Reshaping a minibinder against a sesame PUM-HD protein

The binder covers a largely helical surface of a PUM-HD domain-containing protein from Sesamum, where leucines, isoleucines and aromatic rings lie among charged side chains. It is an 81-residue minibinder that touches this surface mostly through its first and third helices. All structures and effects on binding here come from prediction, not from laboratory measurement.

Target sequence: MLVDECEGPQLDSLVGRILSRGKYFLSAAFAKKGAISIIKLIRKVKKSSPHAMAMTTVLSTRFMDIMTHPTTRDVILQCLILFPRQPNEVLYEKVILHFHDLAIDEVGCGSLIYCIALIGGDQRVRLLDQIADVSDFLLYDPYGNYVVQNLLGLNNESAAK

Starting binder: SKPLRSLKTLLELFLELFESIKDASPKDENPKFEKIIKELEEVLAEIKKVLDGNPSEEEEKKAYKKYKKKFKKIIKLADKI

The predicted pose of the binder on its target:
Amino acid sequence: MLVDECEGPQLDSLVGRILSRGKYFLSAAFAKKGAISIIKLIRKVKKSSPHAMAMTTVLSTRFMDIMTHPTTRDVILQCLILFPRQPNEVLYEKVILHFHDLAIDEVGCGSLIYCIALIGGDQRVRLLDQIADVSDFLLYDPYGNYVVQNLLGLNNESAAK
Amino acid sequence: SKPLRSLKTLLELFLELFESIKDASPKDENPKFEKIIKELEEVLAEIKKVLDGNPSEEEEKKAYKKYKKKFKKIIKLADKI
């Protein structure tokens, strides 16, 4: 990186400044045009681990509000798709913590199904074990049954070879 | 040639973002965001004028350095939020 008078870190520092003002960042995420702008920012910073981690950390503070919102959920979903595993670990911990509340929510059940498709490693094992532990309850819920059916479809594909 | 165009794209993204923050913020906070937005609009208008003039590679590099320096003012305004 060539640095003249305006150090390259200064361009990156505006992103960091916005993210350190998490209140304003989150307020923008719930605005229609704000969510679109934030998704563009995600694409710009996806290779920068410090910005990706800062962004997922901020988003995790309003995790349930975002993942149960019909349009703002796309902000977290794009992080999960575009960022490496490490920045996303904080979001997947929130999925594991809140999976039941997601599963029984009209919007959240779709968000959870998307997370199940993307989650890996030990976090996947932990999530699936916990869902299985409450699957009988979820089957009777109007939205939770979709989550269980999704998991049953995955298990049948694995069993079929 | 691509540094100036990359800077323009980045400033356009920040303009969109600060407009969204302003619209989502209480009105008594608007003046701080409006000041940042105005500075972004002015720099973007000047960059557009340069790019519309079919600049040489040297002219683009010179403009990039000039507008990178002006970006420091925007960062200082953002520090006050």
């Amino acid at each position: 990186m060539l640095v003249d008078e305006c150090e390259g870190p200064q361009l990156d520092s505006l992103v960091g400044r916005i993210l350190s003002r998490g209140k304003y960042f989150l307020s923008a995420a719930f605005a229609k045009k704000g969510a679109i702008s934030i998704i563009k920012l995600i694409r710009k910073v996806k290779k920068s681990s410090p910005h990706a981690m800062a962004m997922t950390t901020v988003l995790s503070t309003r995790f349930m509000d975002i993942m149960t919102h019909p349009t703002t959920r796309d902000v977290i979903l794009q992080c999960l798709i575009l960022f490496p595993r490490q920045p996303n670990e904080v979001l997947y911990e929130k999925v594991i913590l809140h999976f039941h509340d997601l599963a029984i929510d009209e919007v959240g059940c779709g968000s959870l199904i998307y997370c199940i498709a993307l989650i890996g490693g030990d976090q996947r094992v932990r999530l699936l074990d916990q869902i299985a532990d409450v699957s009988d309850f979820l089957l009777y819920d109007p939205y939770g049954n979709y989550v269980v059916q999704n998991l049953l479809g995955l298990n049948n594909e694995s069993a079929a070879k | 040639s691509k540094p100036l165009r990359s800077l323009k794209t980045l400033l356009e993204l920040f303009l969109e973002l600060f407009e969204s923050i302003k619209d989502a913020s209480p009105k008594d906070e608007n003046p701080k965001f409006e000041k940042i937005i105005k500075e972004l609009e002015e720099v973007l208008a000047e960059i557009k004028k340069v790019l519309d003039g079919n600049p040489s590679e040297e002219e683009e590099k010179k403009a990039y350095k000039k507008y990178k320096k002006k970006f420091k003012k925007i960062i200082k305004l953002a520090d006050k939020i």

Each design modifies the running best, initially the starting binder, and is compared with it. Substitutions are always in the binder, and the partners they touch belong to the target.

The first design changes proline 3 to arginine, at a first-helix position with no stable target contact. Predicted binding is unchanged, and the starting binder stays. The arginine finds no steady partner either, which probably explains the indifference.

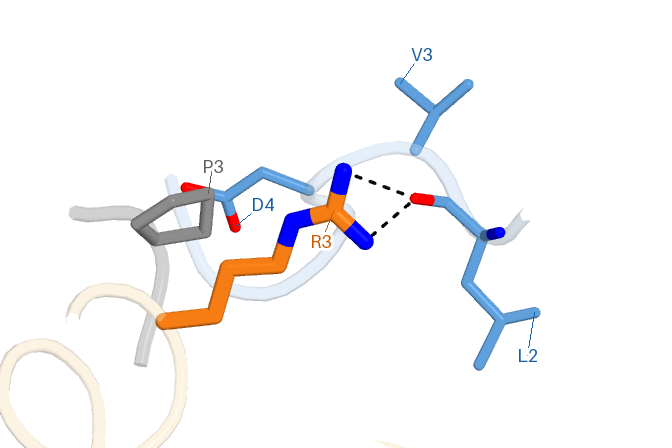
Proline 3 to arginine near target Leu2, Val3 and Asp4, with the old side chain gray, the new one orange and target residues blue. The close-ups each come from a single predicted structure, whose polar contacts are dashed; the text follows the consensus of the predictions, so the two can differ.

Next come glutamate 16 to valine, serine 20 to phenylalanine and lysine 69 to glutamine. Glu16 forms a salt bridge with Lys40, Ser20 hydrogen-bonds to the Gly34 backbone, and Lys69 has no lasting partner. Predicted affinity rises, making this the running best. The binder shifts: Val16 rests against Lys33 and Ser37, while Phe20 covers Ala28, Ala31 and Gly34 and makes a backbone hydrogen bond to Ser27. Such small target residues plausibly leave room for a ring, though no substitution is tested alone.

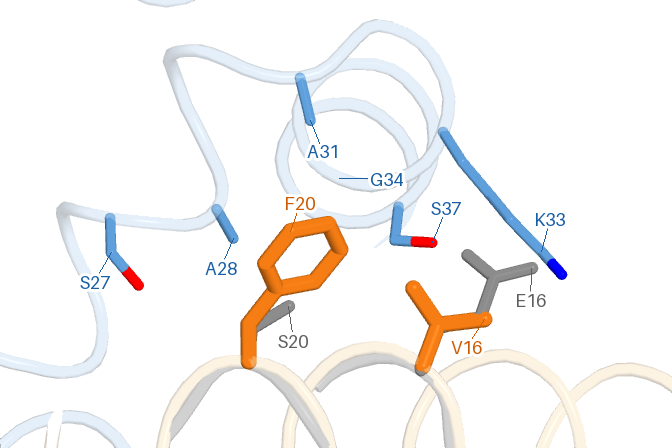
Serine 20 to phenylalanine and glutamate 16 to valine by target Ser27, Ala28, Ala31, Lys33, Gly34 and Ser37, with the old binder overlaid on the new pose.

Isoleucine 81 to aspartate alters the binder's final residue, which now lies against Arg21 and makes a backbone hydrogen bond to it. Predicted affinity falls sharply, and the substitution is dropped. Asp81 loses Arg21 and only grazes Arg17. Despite the nearby positive charges, nonpolar contact seems more useful here than an acid.

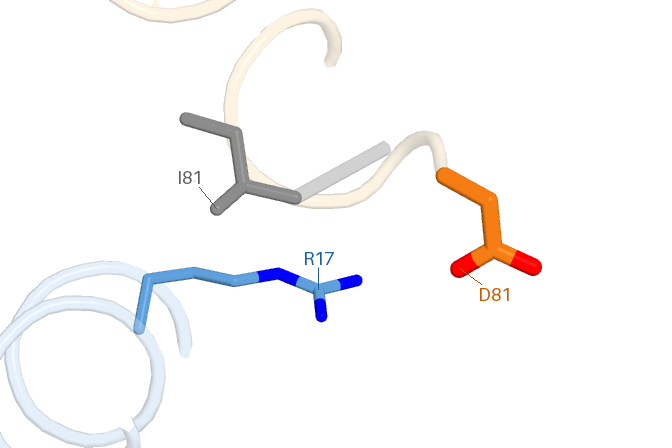
Isoleucine 81 to aspartate beside target Arg17, with the old binder overlaid on the new pose.

Phenylalanine 14 to tyrosine is paired with phenylalanine 71 to histidine. Phe14 sits among Leu11, Leu14, Val15 and Ile18, and Phe71 also touches Leu14. The pair is predicted to be severely damaging and is discarded. No reliable binding arrangement emerges. Both substitutions bring polar atoms to a greasy patch, where burying them is probably costly.

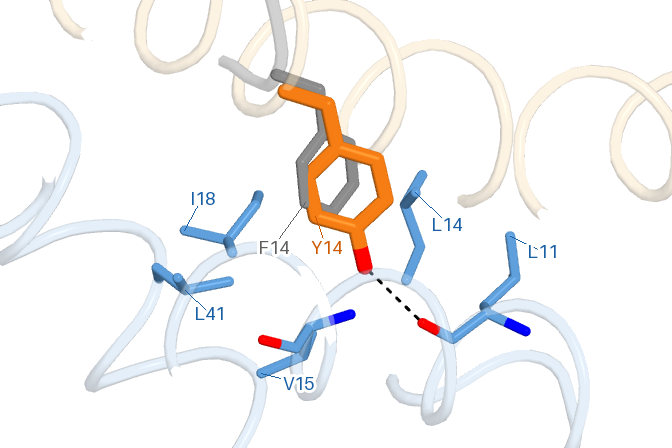
Phenylalanine 14 to tyrosine among target Leu11, Leu14, Val15, Ile18 and Leu41.

Leucine 13 to isoleucine reshapes a first-helix side chain touching Ser37, Lys40 and Leu41. Predicted binding is improved, and this becomes the running best. Ile13 keeps the same partners, so the contacts do not explain the gain, though its branching may fit better.

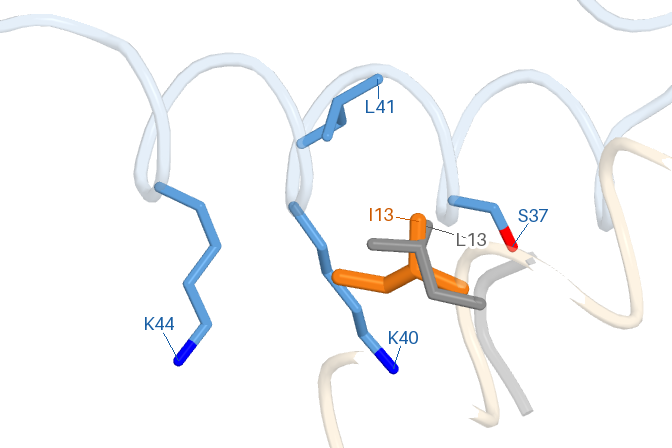
Leucine 13 to isoleucine near target Ser37, Lys40, Leu41 and Lys44.

Proline 3 to arginine returns, now with isoleucine 75 to alanine. Pro3 has no steady partner, while Ile75, in the third helix, meets Gln10 and Leu14. Predicted affinity increases, and both are carried forward. Arg3 brushes Asp4, Ala75 retains only Gln10, and binder Lys68 and Phe71 gain Cys6 and Glu7, respectively. A smaller residue may let the helix settle, although arginine could also contribute.

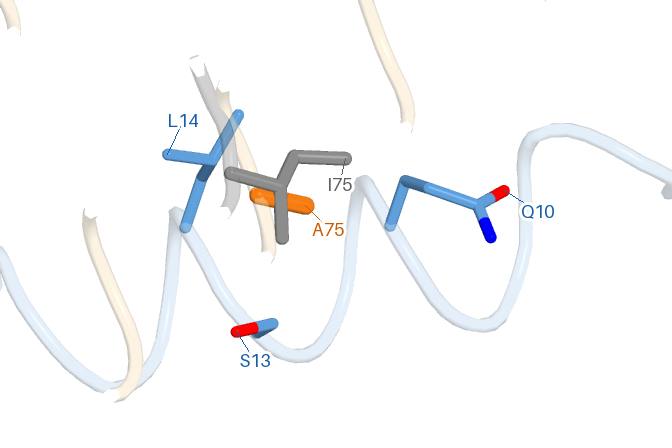
Isoleucine 75 to alanine beside target Gln10, Ser13 and Leu14.

Another design combines glutamate 29 to serine, alanine 78 to isoleucine and aspartate 79 to glutamate. Glu29 forms a salt bridge with Arg21, Ala78 touches Leu14 and makes a backbone hydrogen bond to Arg17, and Asp79 hydrogen-bonds to Ser13. Predicted binding is greatly reduced, so none is kept. Ser29 loses the bridge, while Ile78 and Glu79 still reach the target. Binder Phe14, Leu17 and Phe18 lose hydrophobic contacts, suggesting that the added bulk unsettles the central fit.

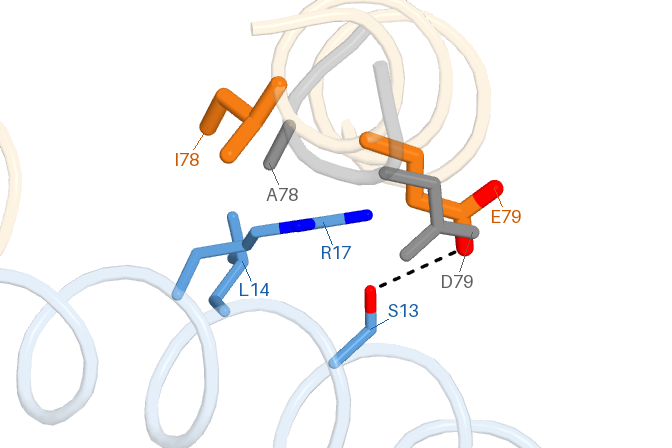
Alanine 78 to isoleucine and aspartate 79 to glutamate near target Ser13, Leu14 and Arg17.

Arginine 3 to aspartate comes with alanine 24 to valine. Arg3 only skims Asp4, and Ala24 lies against Tyr24. Predicted affinity decreases, and the running best stands. Asp3 has no stable partner and Val24 keeps the tyrosine, but binder Leu17 and Ile21 lose Phe25. Crowding by valine or repulsion from target Asp4 could be responsible.

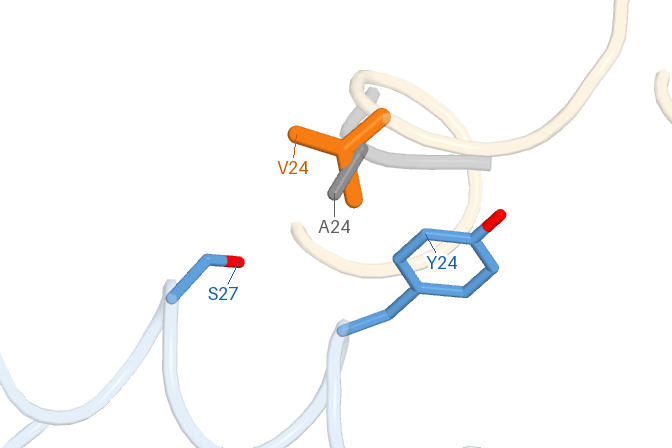
Alanine 24 to valine beside target Tyr24 and Ser27.

Lysine 68 to leucine removes a third-helix charge that rests against Cys6. It is predicted to be tolerated, without displacing the running best. Leu68 touches Glu7 instead, and binder Phe71 loses that partner, apparently an even trade.

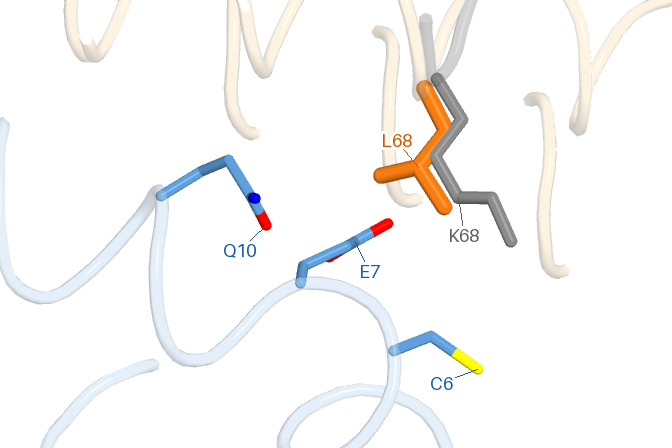
Lysine 68 to leucine near target Cys6, Glu7 and Gln10.

Isoleucine 13 to alanine, phenylalanine 14 to tyrosine and alanine 75 to isoleucine arrive together. Ile13 touches Lys40 and Leu41, Phe14 occupies the patch around Leu14, and Ala75 meets Gln10. Predicted affinity drops steeply, and all are set aside. The binder has no dependable placement. Tyrosine at 14 is again a suspect, but shrinking 13 and enlarging 75 may also hurt.

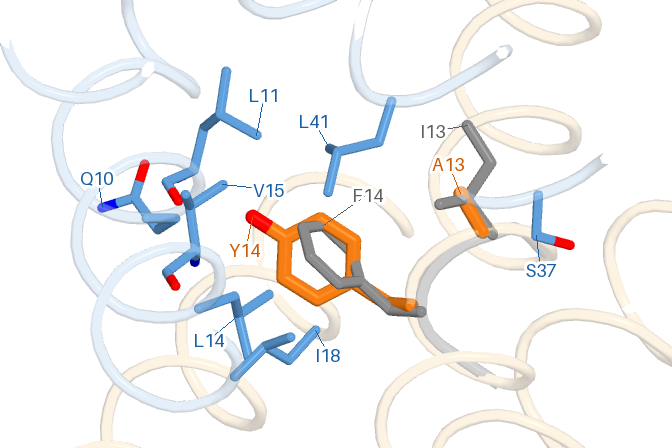
Phenylalanine 14 to tyrosine and isoleucine 13 to alanine, overlaid on the earlier pose with target Gln10, Leu11, Leu14, Val15, Ile18, Ser37 and Leu41.

Serine 25 to alanine changes a loop residue in faint contact with Tyr24. Predicted binding is essentially unchanged, and serine stays. Ala25 rests more fully against the ring, but a methyl group probably buries too little to matter.

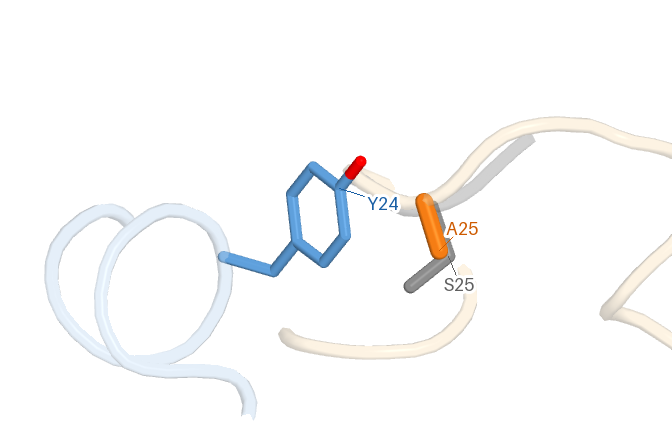
Serine 25 to alanine beside target Tyr24.

Serine 6 to asparagine accompanies isoleucine 81 to valine. Ser6 hydrogen-bonds to Lys44, while Ile81 lies against Arg17 and makes a backbone hydrogen bond to Arg21. The pair is predicted to be tolerated, leaving the running best in place. Asn6 only grazes Lys44, suggesting that bond is dispensable. Val81 preserves both contacts, consistent with a preference for a nonpolar residue here.

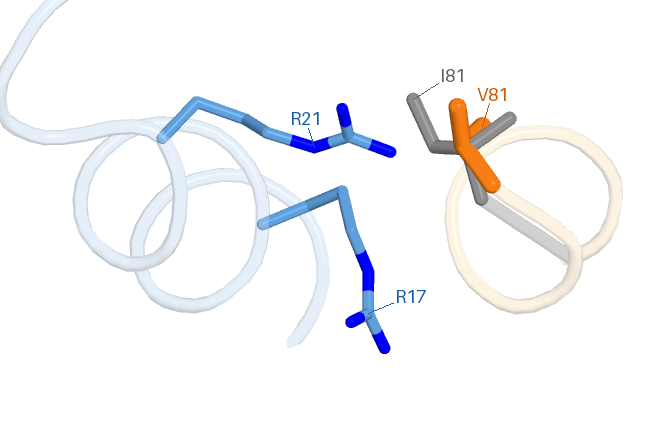
Isoleucine 81 to valine near target Arg17 and Arg21.

Serine 6 to asparagine and lysine 68 to leucine now join isoleucine 21 to methionine. Ser6 bonds to Lys44, Lys68 touches Cys6, and Ile21 nestles among Ile18, Arg21, Tyr24 and Phe25. The combination is predicted to be advantageous and becomes the running best. Met21 keeps those partners, Leu68 spans Glu5, Cys6 and Glu7, and Asn6 brushes Lys44. Flexible methionine may suit the pocket better, since the other substitutions appeared in neutral designs, but they could be acting together.

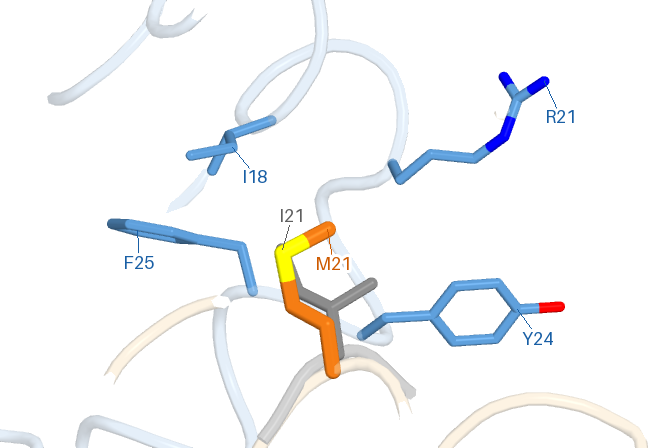
Isoleucine 21 to methionine among target Ile18, Arg21, Tyr24 and Phe25.

Asparagine 6 to tyrosine is tried with isoleucine 13 to tyrosine and alanine 78 to glycine. Asn6 skims Lys44, Ile13 meets Ser37, Lys40 and Leu41, and Ala78 lightly touches Leu14 and Arg17. Predicted binding is heavily reduced, and the design is dropped. Its placement becomes uncertain. Tyrosine may be too bulky at 13, and glycine may loosen the third helix.

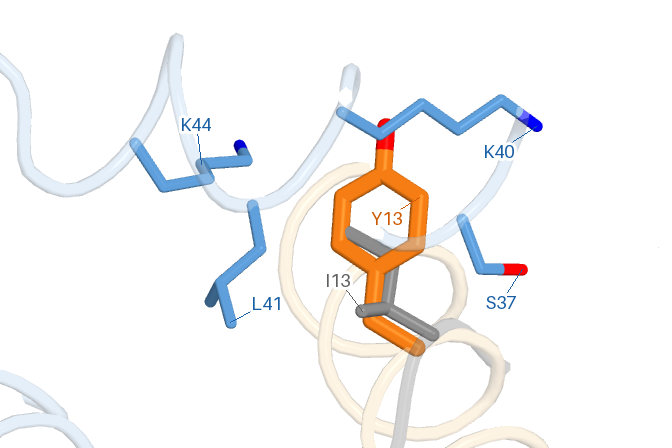
Isoleucine 13 to tyrosine, overlaid on the earlier pose with target Ser37, Lys40, Leu41 and Lys44.

Valine 16 to tyrosine, serine 25 to aspartate and tyrosine 64 to phenylalanine form another set. Val16 touches Lys33 and Ser37, Ser25 lies against Tyr24, and Tyr64 hydrogen-bonds to Glu7, including its backbone. Predicted affinity falls a long way, so none is retained. No trustworthy arrangement is found. Losing the hydroxyl at 64, crowding at 16 or adding charge at 25 could each contribute.

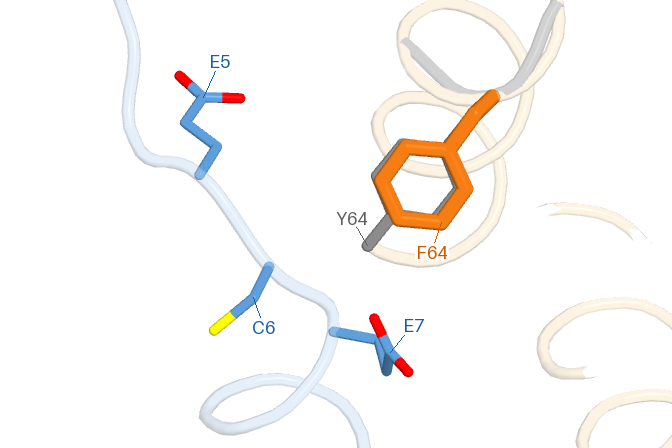
Tyrosine 64 to phenylalanine, overlaid on the earlier pose with target Glu5, Cys6 and Glu7.

The best design overall is the one that introduces Met21. It carries Arg3, Asn6, Ile13, Val16, Phe20, Met21, Leu68, Gln69 and Ala75, has a confidently modelled interface, and is predicted to bind far better than the start.

Final binder: SKRLRNLKTLLEIFLVLFEFMKDASPKDENPKFEKIIKELEEVLAEIKKVLDGNPSEEEEKKAYKKYLQKFKKIAKLADKI

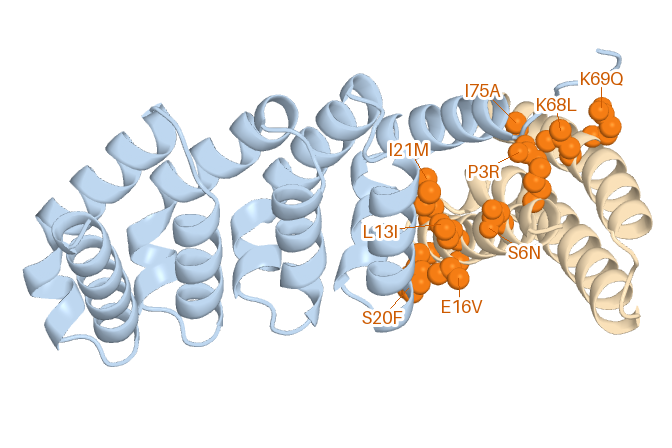
The final complex, with the target pale blue, the binder pale orange and side chains that differ from the start as orange spheres.

The predictions favor a nonpolar center, with binder Phe14, Phe18 and Phe71 around target Leu14. Along the first helix, they favor isoleucine at 13 against Leu41, valine at 16, phenylalanine at 20 over the small residues around Gly34, and methionine at 21 beside Tyr24 and Phe25. Alanines at binder positions 24, 75 and 78 appear to suit close approaches, while isoleucine or valine suits 81. At the rim, binder Tyr64 hydrogen-bonds to Glu7, Gln69 and Lys72 engage Glu5, and Asp79 bonds to Ser13.

The clearest thing to avoid is aspartate at binder position 81. Polar rings at 14 and 71, tyrosine at 13 or 16, extra bulk at those alanines and removal of the Tyr64 hydroxyl also look unfavorable in the predictions, though that evidence comes from combined substitutions.